# Editing a minibinder against a Zoogloea phage tail assembly protein

The target is a phage tail assembly protein from Zoogloea, and the sequence used here may be just one domain of it. The site of interest is built from helices and their adjoining loops, and mixes nonpolar side chains with polar and charged ones.

Target sequence: MTATTNTTAGKAGSLTTVELDHPITRGETEIRSVQIRKPKAGDLRGVSLSDLFDMKADTVMAVLPRVSTPTLAPHEINQLEVADLFKFSVRLVAVLLPAEAQQEVTQLGLN

Starting design, an 84-residue minibinder: SSLLSLMSPRELLALFRAARRFFRKHPEEFGEDIRRDILISLLDHIYMKAKATPDREAEEVLAELEEEAKEDETVARRLRRYRN

Backbone model:
Amino acid sequence: MTATTNTTAGKAGSLTTVELDHPITRGETEIRSVQIRKPKAGDLRGVSLSDLFDMKADTVMAVLPRVSTPTLAPHEINQLEVADLFKFSVRLVAVLLPAEAQQEVTQLGLN
Amino acid sequence: SSLLSLMSPRELLALFRAARRFFRKHPEEFGEDIRRDILISLLDHIYMKAKATPDREAEEVLAELEEEAKEDETVARRLRRYRN
């Protein structure tokens, strides 16, 4: 039995949190939700902001390990189901916007 | 490739409106060039998606953009480019 307890990604249902449809297995633990914080300048090194808002998959995957809690490894990101990667892309764009716009954008990812 | 391709024309329009509303309320958060590029890219995706699958949703979304062009010069200018 793989038990995942207390993997902290913030409040359930928060605008900065992604609930995975397909949890990530990490040895004896399981990641079911991931918090995405607003990127700082260093997190965007080598990344076009326009590409990020365009949700280019390579760009999203490059930024994710820099802003995720728990920190996702590249091999874990490479194995994400497309639906979960899309959820991350929506949240990543959402955290670049202020709270009132974040709710509208995050609702797009739930549909 | 762009994950925007997974969104319907209606969803893309909603994202465009949310981004536009944000940029209008908080013009200092992003540079003018970046804001313009983002909004134009979203409009381009809406148009291309609607052309690729010209169903009722696509027609409704394009009609809504034509109405918005009356009060949004960015939309108006981009729609004229699509027609020419």

On the target, the site takes in the stretch from Leu49 to Ala57, a helical face that includes Leu85, Phe86 and Val93, and the region from the Leu97–Pro98 loop to the terminal Asn111.

All structures here are computed, and every effect on binding is an estimate that no experiment has checked. Each mutant is made from, and compared with, the best design so far, called the reference. The first reference is the starting design, which cannot be placed on the target with confidence.

## S2A

Changing Ser2 to alanine in the binder's N-terminal loop gives a mutant that is predicted to bind more weakly. The edit removes a hydroxyl group, but neither design has a reliable position on the target, so no contact can explain the result. Ser2 stays.

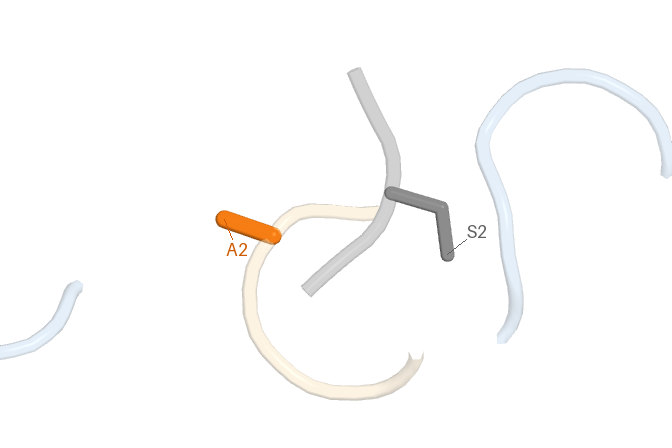
S2A is shown with the old binder laid onto the new pose, the old side chain gray and the new one orange; target residues, blue in these close-ups, are too distant to appear here. Here and below, any dashes link polar atoms that lie close in one sampled model; the description keeps to bonds found in a majority of the models.

## L15F and A19V

This mutant enlarges two nonpolar residues in the binder's first helix, through L15F and A19V. Predicted binding is greatly improved, and the binder now has a credible placement. Its Phe15 rests against target Met55 and Val93, while its Val19 meets target Phe53.

Residues four apart lie on roughly the same face of a helix. The added bulk probably lets that face fit the target's nonpolar patch and shield it from water. Since the edits arrive together, neither can take the credit alone. Both pass into the new reference.

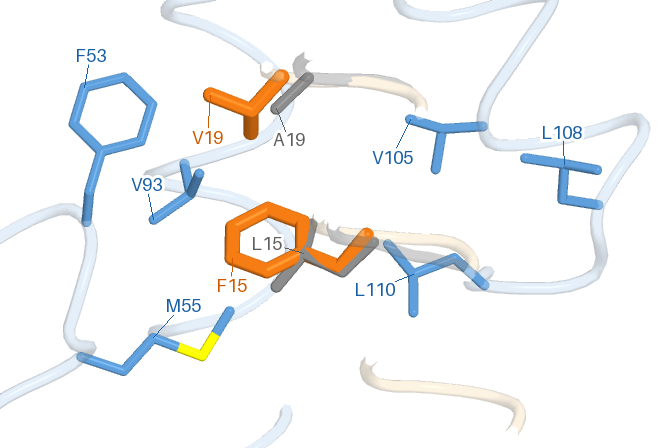
L15F and A19V are shown with target Phe53, Met55, Val93, Val105, Leu108 and Leu110.

## A18I

A18I, in the same helix, is predicted to be helpful. The binder's Ala18 only grazes target Glu104 and Val105, whereas isoleucine reaches far enough to sit against both. The gain plausibly comes from filling that gap. Although glutamate is charged at its tip, its methylene groups offer a surface that a nonpolar neighbor can cover. Ile18 is carried forward.

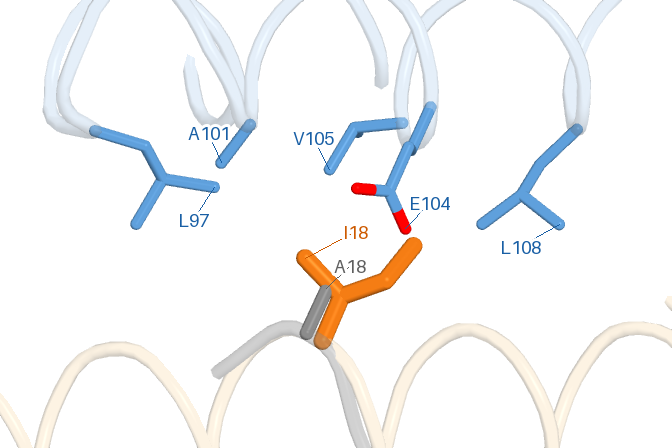
A18I is shown among target Leu97, Ala101, Glu104, Val105 and Leu108.

## E11Q

With E11Q, which swaps an acid for its amide in the first helix, predicted binding is essentially unchanged. The binder's Glu11 makes only glancing contact with target Leu108 and Asn111, and glutamine forms hydrogen bonds to their backbone. Elsewhere, binder Ser2 stops leaning on target Lys56.

A new hydrogen bond need not pay off, because exposed polar groups already have good partners in water. That may be the case here. The reference keeps Glu11.

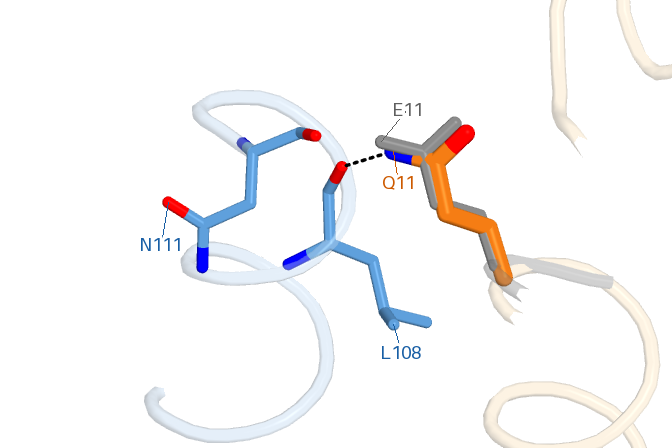
E11Q is shown beside target Leu108 and Asn111.

## S2I

S2I, in the binder's N-terminal loop, is predicted to be very harmful. In the reference, Ser2 hydrogen-bonds to the backbone of target Asp54 and lies against Lys56. Isoleucine has no hydroxyl and finds no lasting contact.

The neighbors suffer too. The main-chain hydrogen bonds from binder Ser1 to target Ala57 and from binder Leu3 to target Met55 disappear, and Ser1 turns to target Asp54 instead. A small polar side chain at position 2 seems to help keep the two backbones aligned. The edit is dropped.

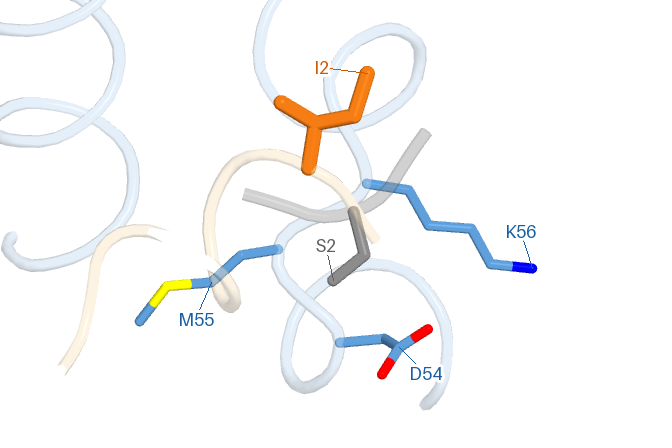
S2I is shown with target Asp54, Met55 and Lys56.

## S1V and V19I

Combining S1V at the binder's N-terminus with V19I in its first helix is predicted to be harmless, though no improvement. Val1 keeps the hydrogen bond that Ser1 makes with target Ala57, which makes sense for a bond between main-chain atoms.

Binder Ile19 stays on target Phe53 and also reaches Leu97, and binder Phe15 picks up target Val105. These extra contacts bring no clear advantage, so Ser1 and Val19 remain.

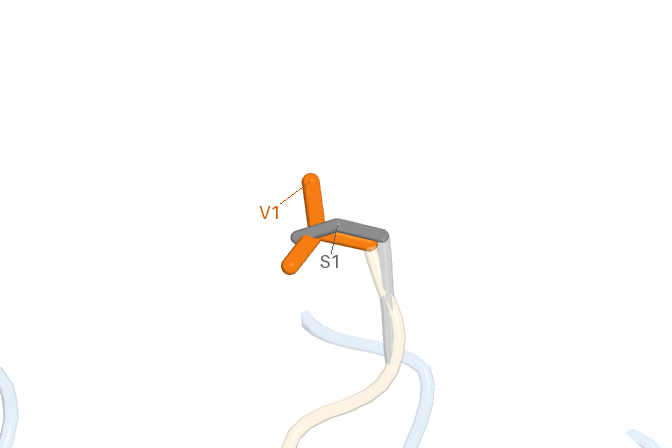
S1V is shown with no target residue near enough to be drawn.

## L4A and F22L

The mutant carrying L4A in the N-terminal loop and F22L in the first helix is predicted to bind much more weakly. Binder Leu4 nestles against target Asp54 and Met55, which alanine can hardly reach. Binder Leu22 keeps the contact that Phe22 makes with target Pro98 and adds Leu97, Glu100 and Ala101, but binder Val19 comes away from target Phe53.

The lost packing at position 4 is a natural suspect, although a shift of the helix around Leu22 could also contribute. Neither edit is kept.

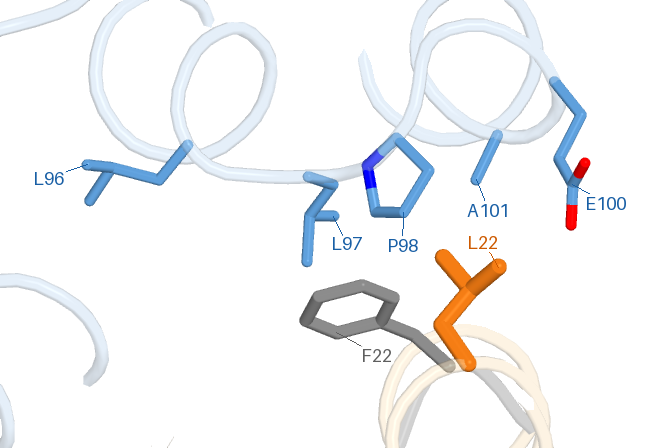
F22L is shown with target Leu96, Leu97, Pro98, Glu100 and Ala101.

## I38P

I38P places proline in the binder's second helix, and predicted binding is sharply reduced. Proline still touches target Phe53, as isoleucine does, but binder Phe30 loses its own contact with that ring.

Proline lacks the backbone NH used in helical hydrogen bonding and constrains the chain's shape. It probably disturbs the helix and the way nearby binder residues gather around the target ring. The reference retains Ile38.

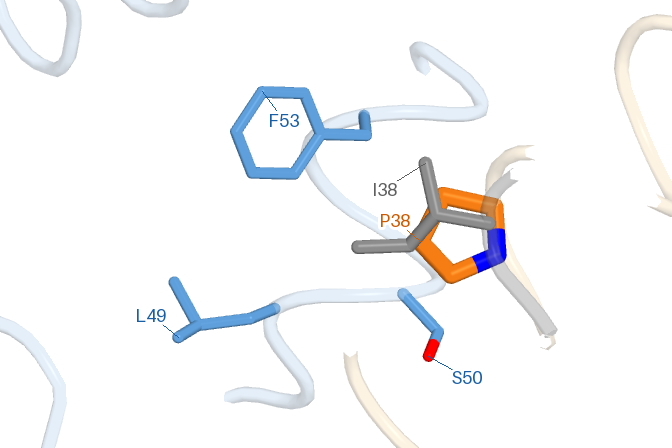
I38P is shown next to target Leu49, Ser50 and Phe53.

## L43V

L43V, further along the second helix, leaves predicted binding about where it was. Neither leucine nor valine at this binder position has a persistent contact with the target, so the result fits a conservative edit outside the interface. It is not adopted.

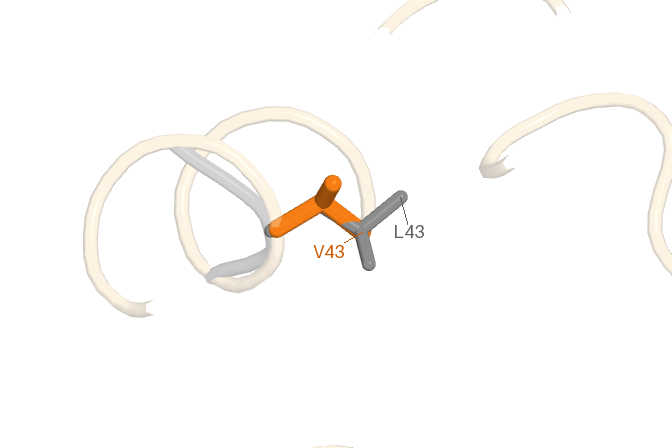
L43V is shown without target residues, as none lies close enough.

## L4E and H45F

Together, L4E in the N-terminal loop and H45F in the second helix make a mutant that is far inferior by the score. In the reference, binder Leu4 lies against target Asp54 and Met55, and binder His45 just brushes Asp54. The mutant can no longer be placed reliably, so its contacts are unknown.

Glutamate at position 4 would trade nonpolar packing for a negative charge near target Asp54, a likely source of repulsion. Phenylalanine may also be a poor neighbor for that acid, and the two effects cannot be separated. Both edits are discarded.

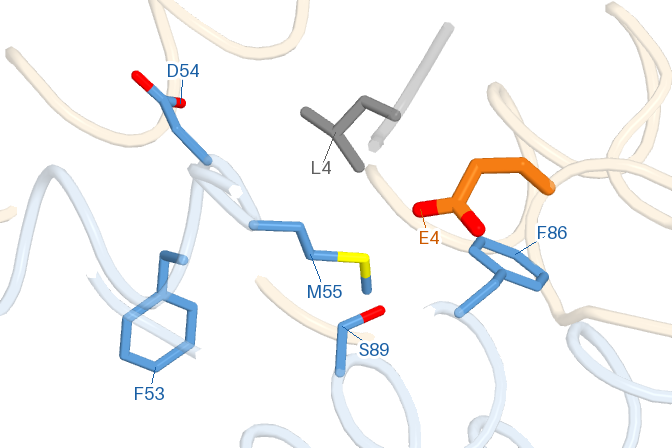
L4E is shown with the mutant laid onto the earlier design's pose, near target Phe53, Asp54, Met55, Phe86 and Ser89.

## I18M

I18M, in the binder's first helix, is predicted to be harmful. Methionine keeps isoleucine's contacts with target Glu104 and Val105 and extends to Ala101, yet binder Met7 and Phe15 both lose touch with target Leu108.

Alanine and methionine have now both fared worse than isoleucine here. One reading is that alanine is too short, while the long, flexible methionine unsettles the packing around it. Ile18 stays.

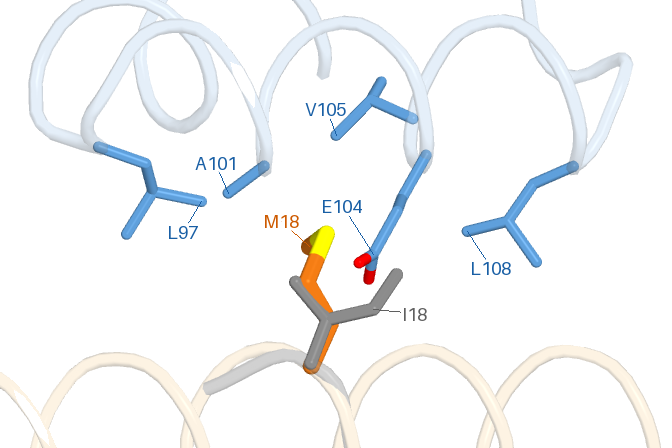
I18M is shown among target Leu97, Ala101, Glu104, Val105 and Leu108.

## R83Q

R83Q removes a positive charge from the binder's fourth helix and is predicted to be neutral. Neither side chain engages the target in a sustained way. Binder Phe15 gains a contact with target Val105, but without evident benefit, and the reference stands.

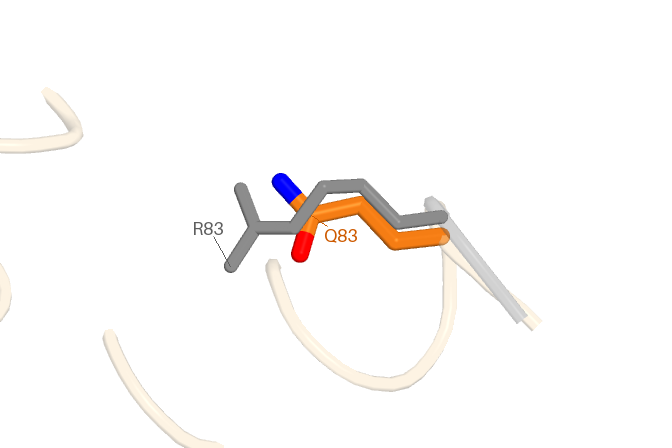
R83Q is shown with no target residue in drawing range.

## L4Q and E11L

With L4Q in the N-terminal loop and E11L in the first helix, predicted binding is reduced. Binder Gln4 still lies against target Asp54 and Met55 and adds hydrogen bonds to the backbone of Phe53 and Asp54. Binder Leu11 settles onto target Leu108, which Glu11 only skims. However, binder Met7 loses target Leu108, and binder Ser2 no longer rests on target Lys56.

Leu11 may displace Met7, or burying glutamine's amide may cost more than its bonds return. Both edits are left behind.

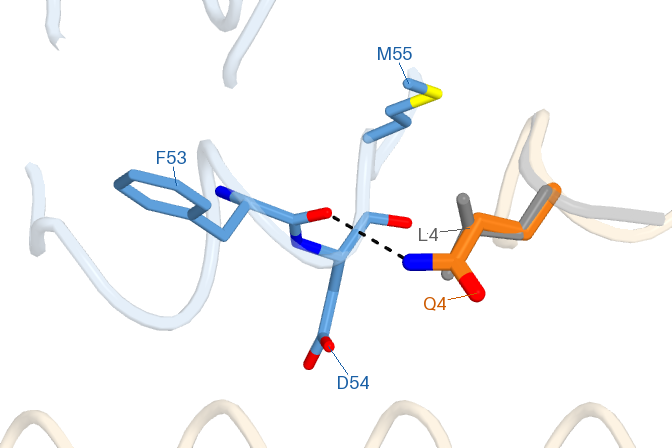
L4Q is shown with target Phe53, Asp54 and Met55.

## I38V and S41N

The second-helix pair I38V and S41N comes out about level with the reference by the score. Binder Val38 preserves the contact with target Phe53 and, unlike proline, keeps a backbone NH. Binder Asn41 gives up the hydrogen bond from Ser41 to target Asp54, but binder His45 forms one to that residue.

Elsewhere, binder Phe15 gains target Val105, while binder Ser2 and Val19 lose their packing against target Lys56 and Phe53, respectively. Gains and losses may simply cancel. The reference is unchanged.

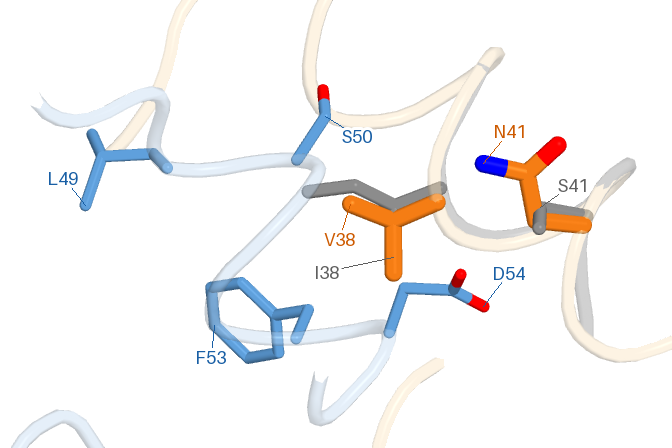
I38V and S41N are shown with target Leu49, Ser50, Phe53 and Asp54.

## L3R and E11R

L3R and E11R put arginines in the N-terminal loop and first helix, and predicted binding is greatly reduced. In the reference, binder Leu3 makes a main-chain hydrogen bond with target Met55 and tucks against target Ala57, Leu85 and Phe86, while binder Glu11 only skims target Leu108 and Asn111.

The mutant has no dependable placement, so its contacts cannot be read. A charge in Leu3's nonpolar niche is the likelier problem, but Arg11 may contribute. Neither edit is retained.

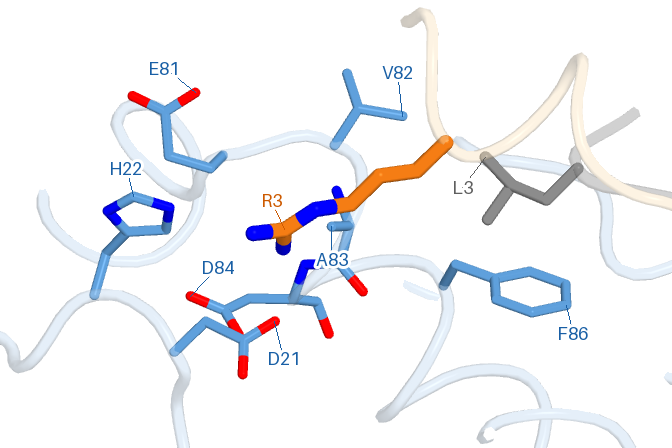
L3R is shown with the mutant laid onto the earlier design's pose, near target Asp21, His22, Glu81, Val82, Ala83, Asp84 and Phe86.

## F22A

F22A trims an aromatic side chain in the first helix to a methyl group, and the mutant is predicted to bind more tightly. Alanine still contacts target Pro98, so the ring is not needed for that. Meanwhile, binder Ile18 gains target Ala101 and binder Phe15 gains target Val105.

Less bulk may let the helix seat more snugly. The added Phe15 contact is unlikely to be the whole reason, since it also appears in mutants that bring no gain. The result casts more suspicion on L4A in the earlier pairing with F22L, though leucine at position 22 is never tested alone. Ala22 is kept.

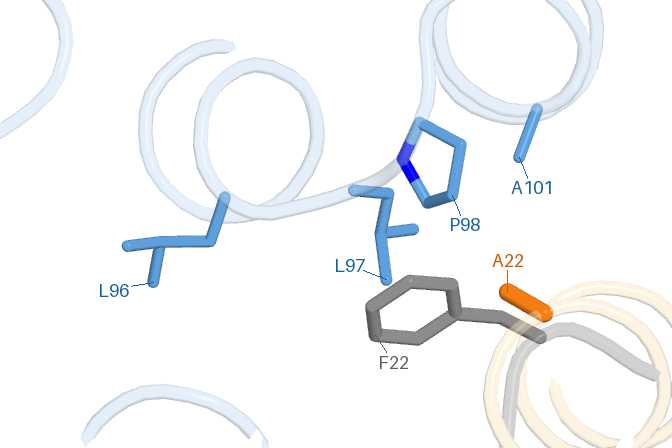
F22A is shown with target Leu96, Leu97, Pro98 and Ala101.

## The final design

The best design carries L15F, A18I, A19V and F22A. It has a confidently modeled interface and is far superior to the start by the score.

Final sequence: SSLLSLMSPRELLAFFRIVRRAFRKHPEEFGEDIRRDILISLLDHIYMKAKATPDREAEEVLAELEEEAKEDETVARRLRRYRN

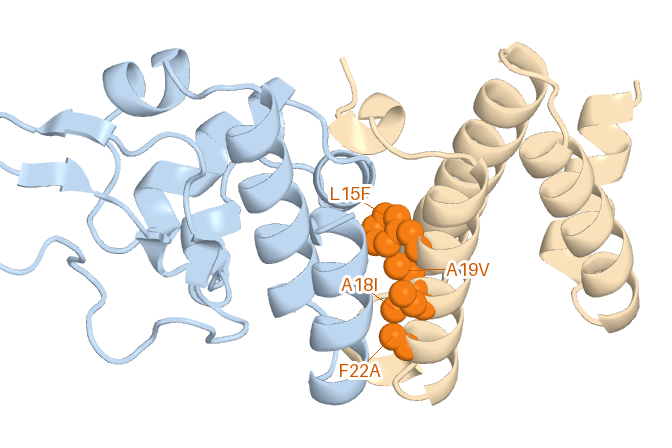
The final complex is shown with the target pale blue, the binder pale orange and the side chains that differ from the start as orange spheres.

## What this target wants from a binder

The predictions favor a fitted nonpolar face on the binder's first helix: phenylalanine at 15 against target Met55 and Val93, isoleucine at 18 against Val105, valine or isoleucine at 19 against Phe53, and a small alanine at 22 beside Pro98. In the second helix, isoleucine or valine at 38 also covers target Phe53. Binder Arg21 and Lys25 form modeled salt bridges with target Glu104 and Glu100, though no edit tests them.

In the binder's N-terminal loop, they favor serine at 2 and leucines at 3 and 4, with main-chain bonds to target Met55 and Ala57. They argue against nonpolar bulk at 2, methionine at 18 and proline at 38, and, on the less certain evidence of paired edits, against charge at 3 or a small, polar or acidic side chain at 4.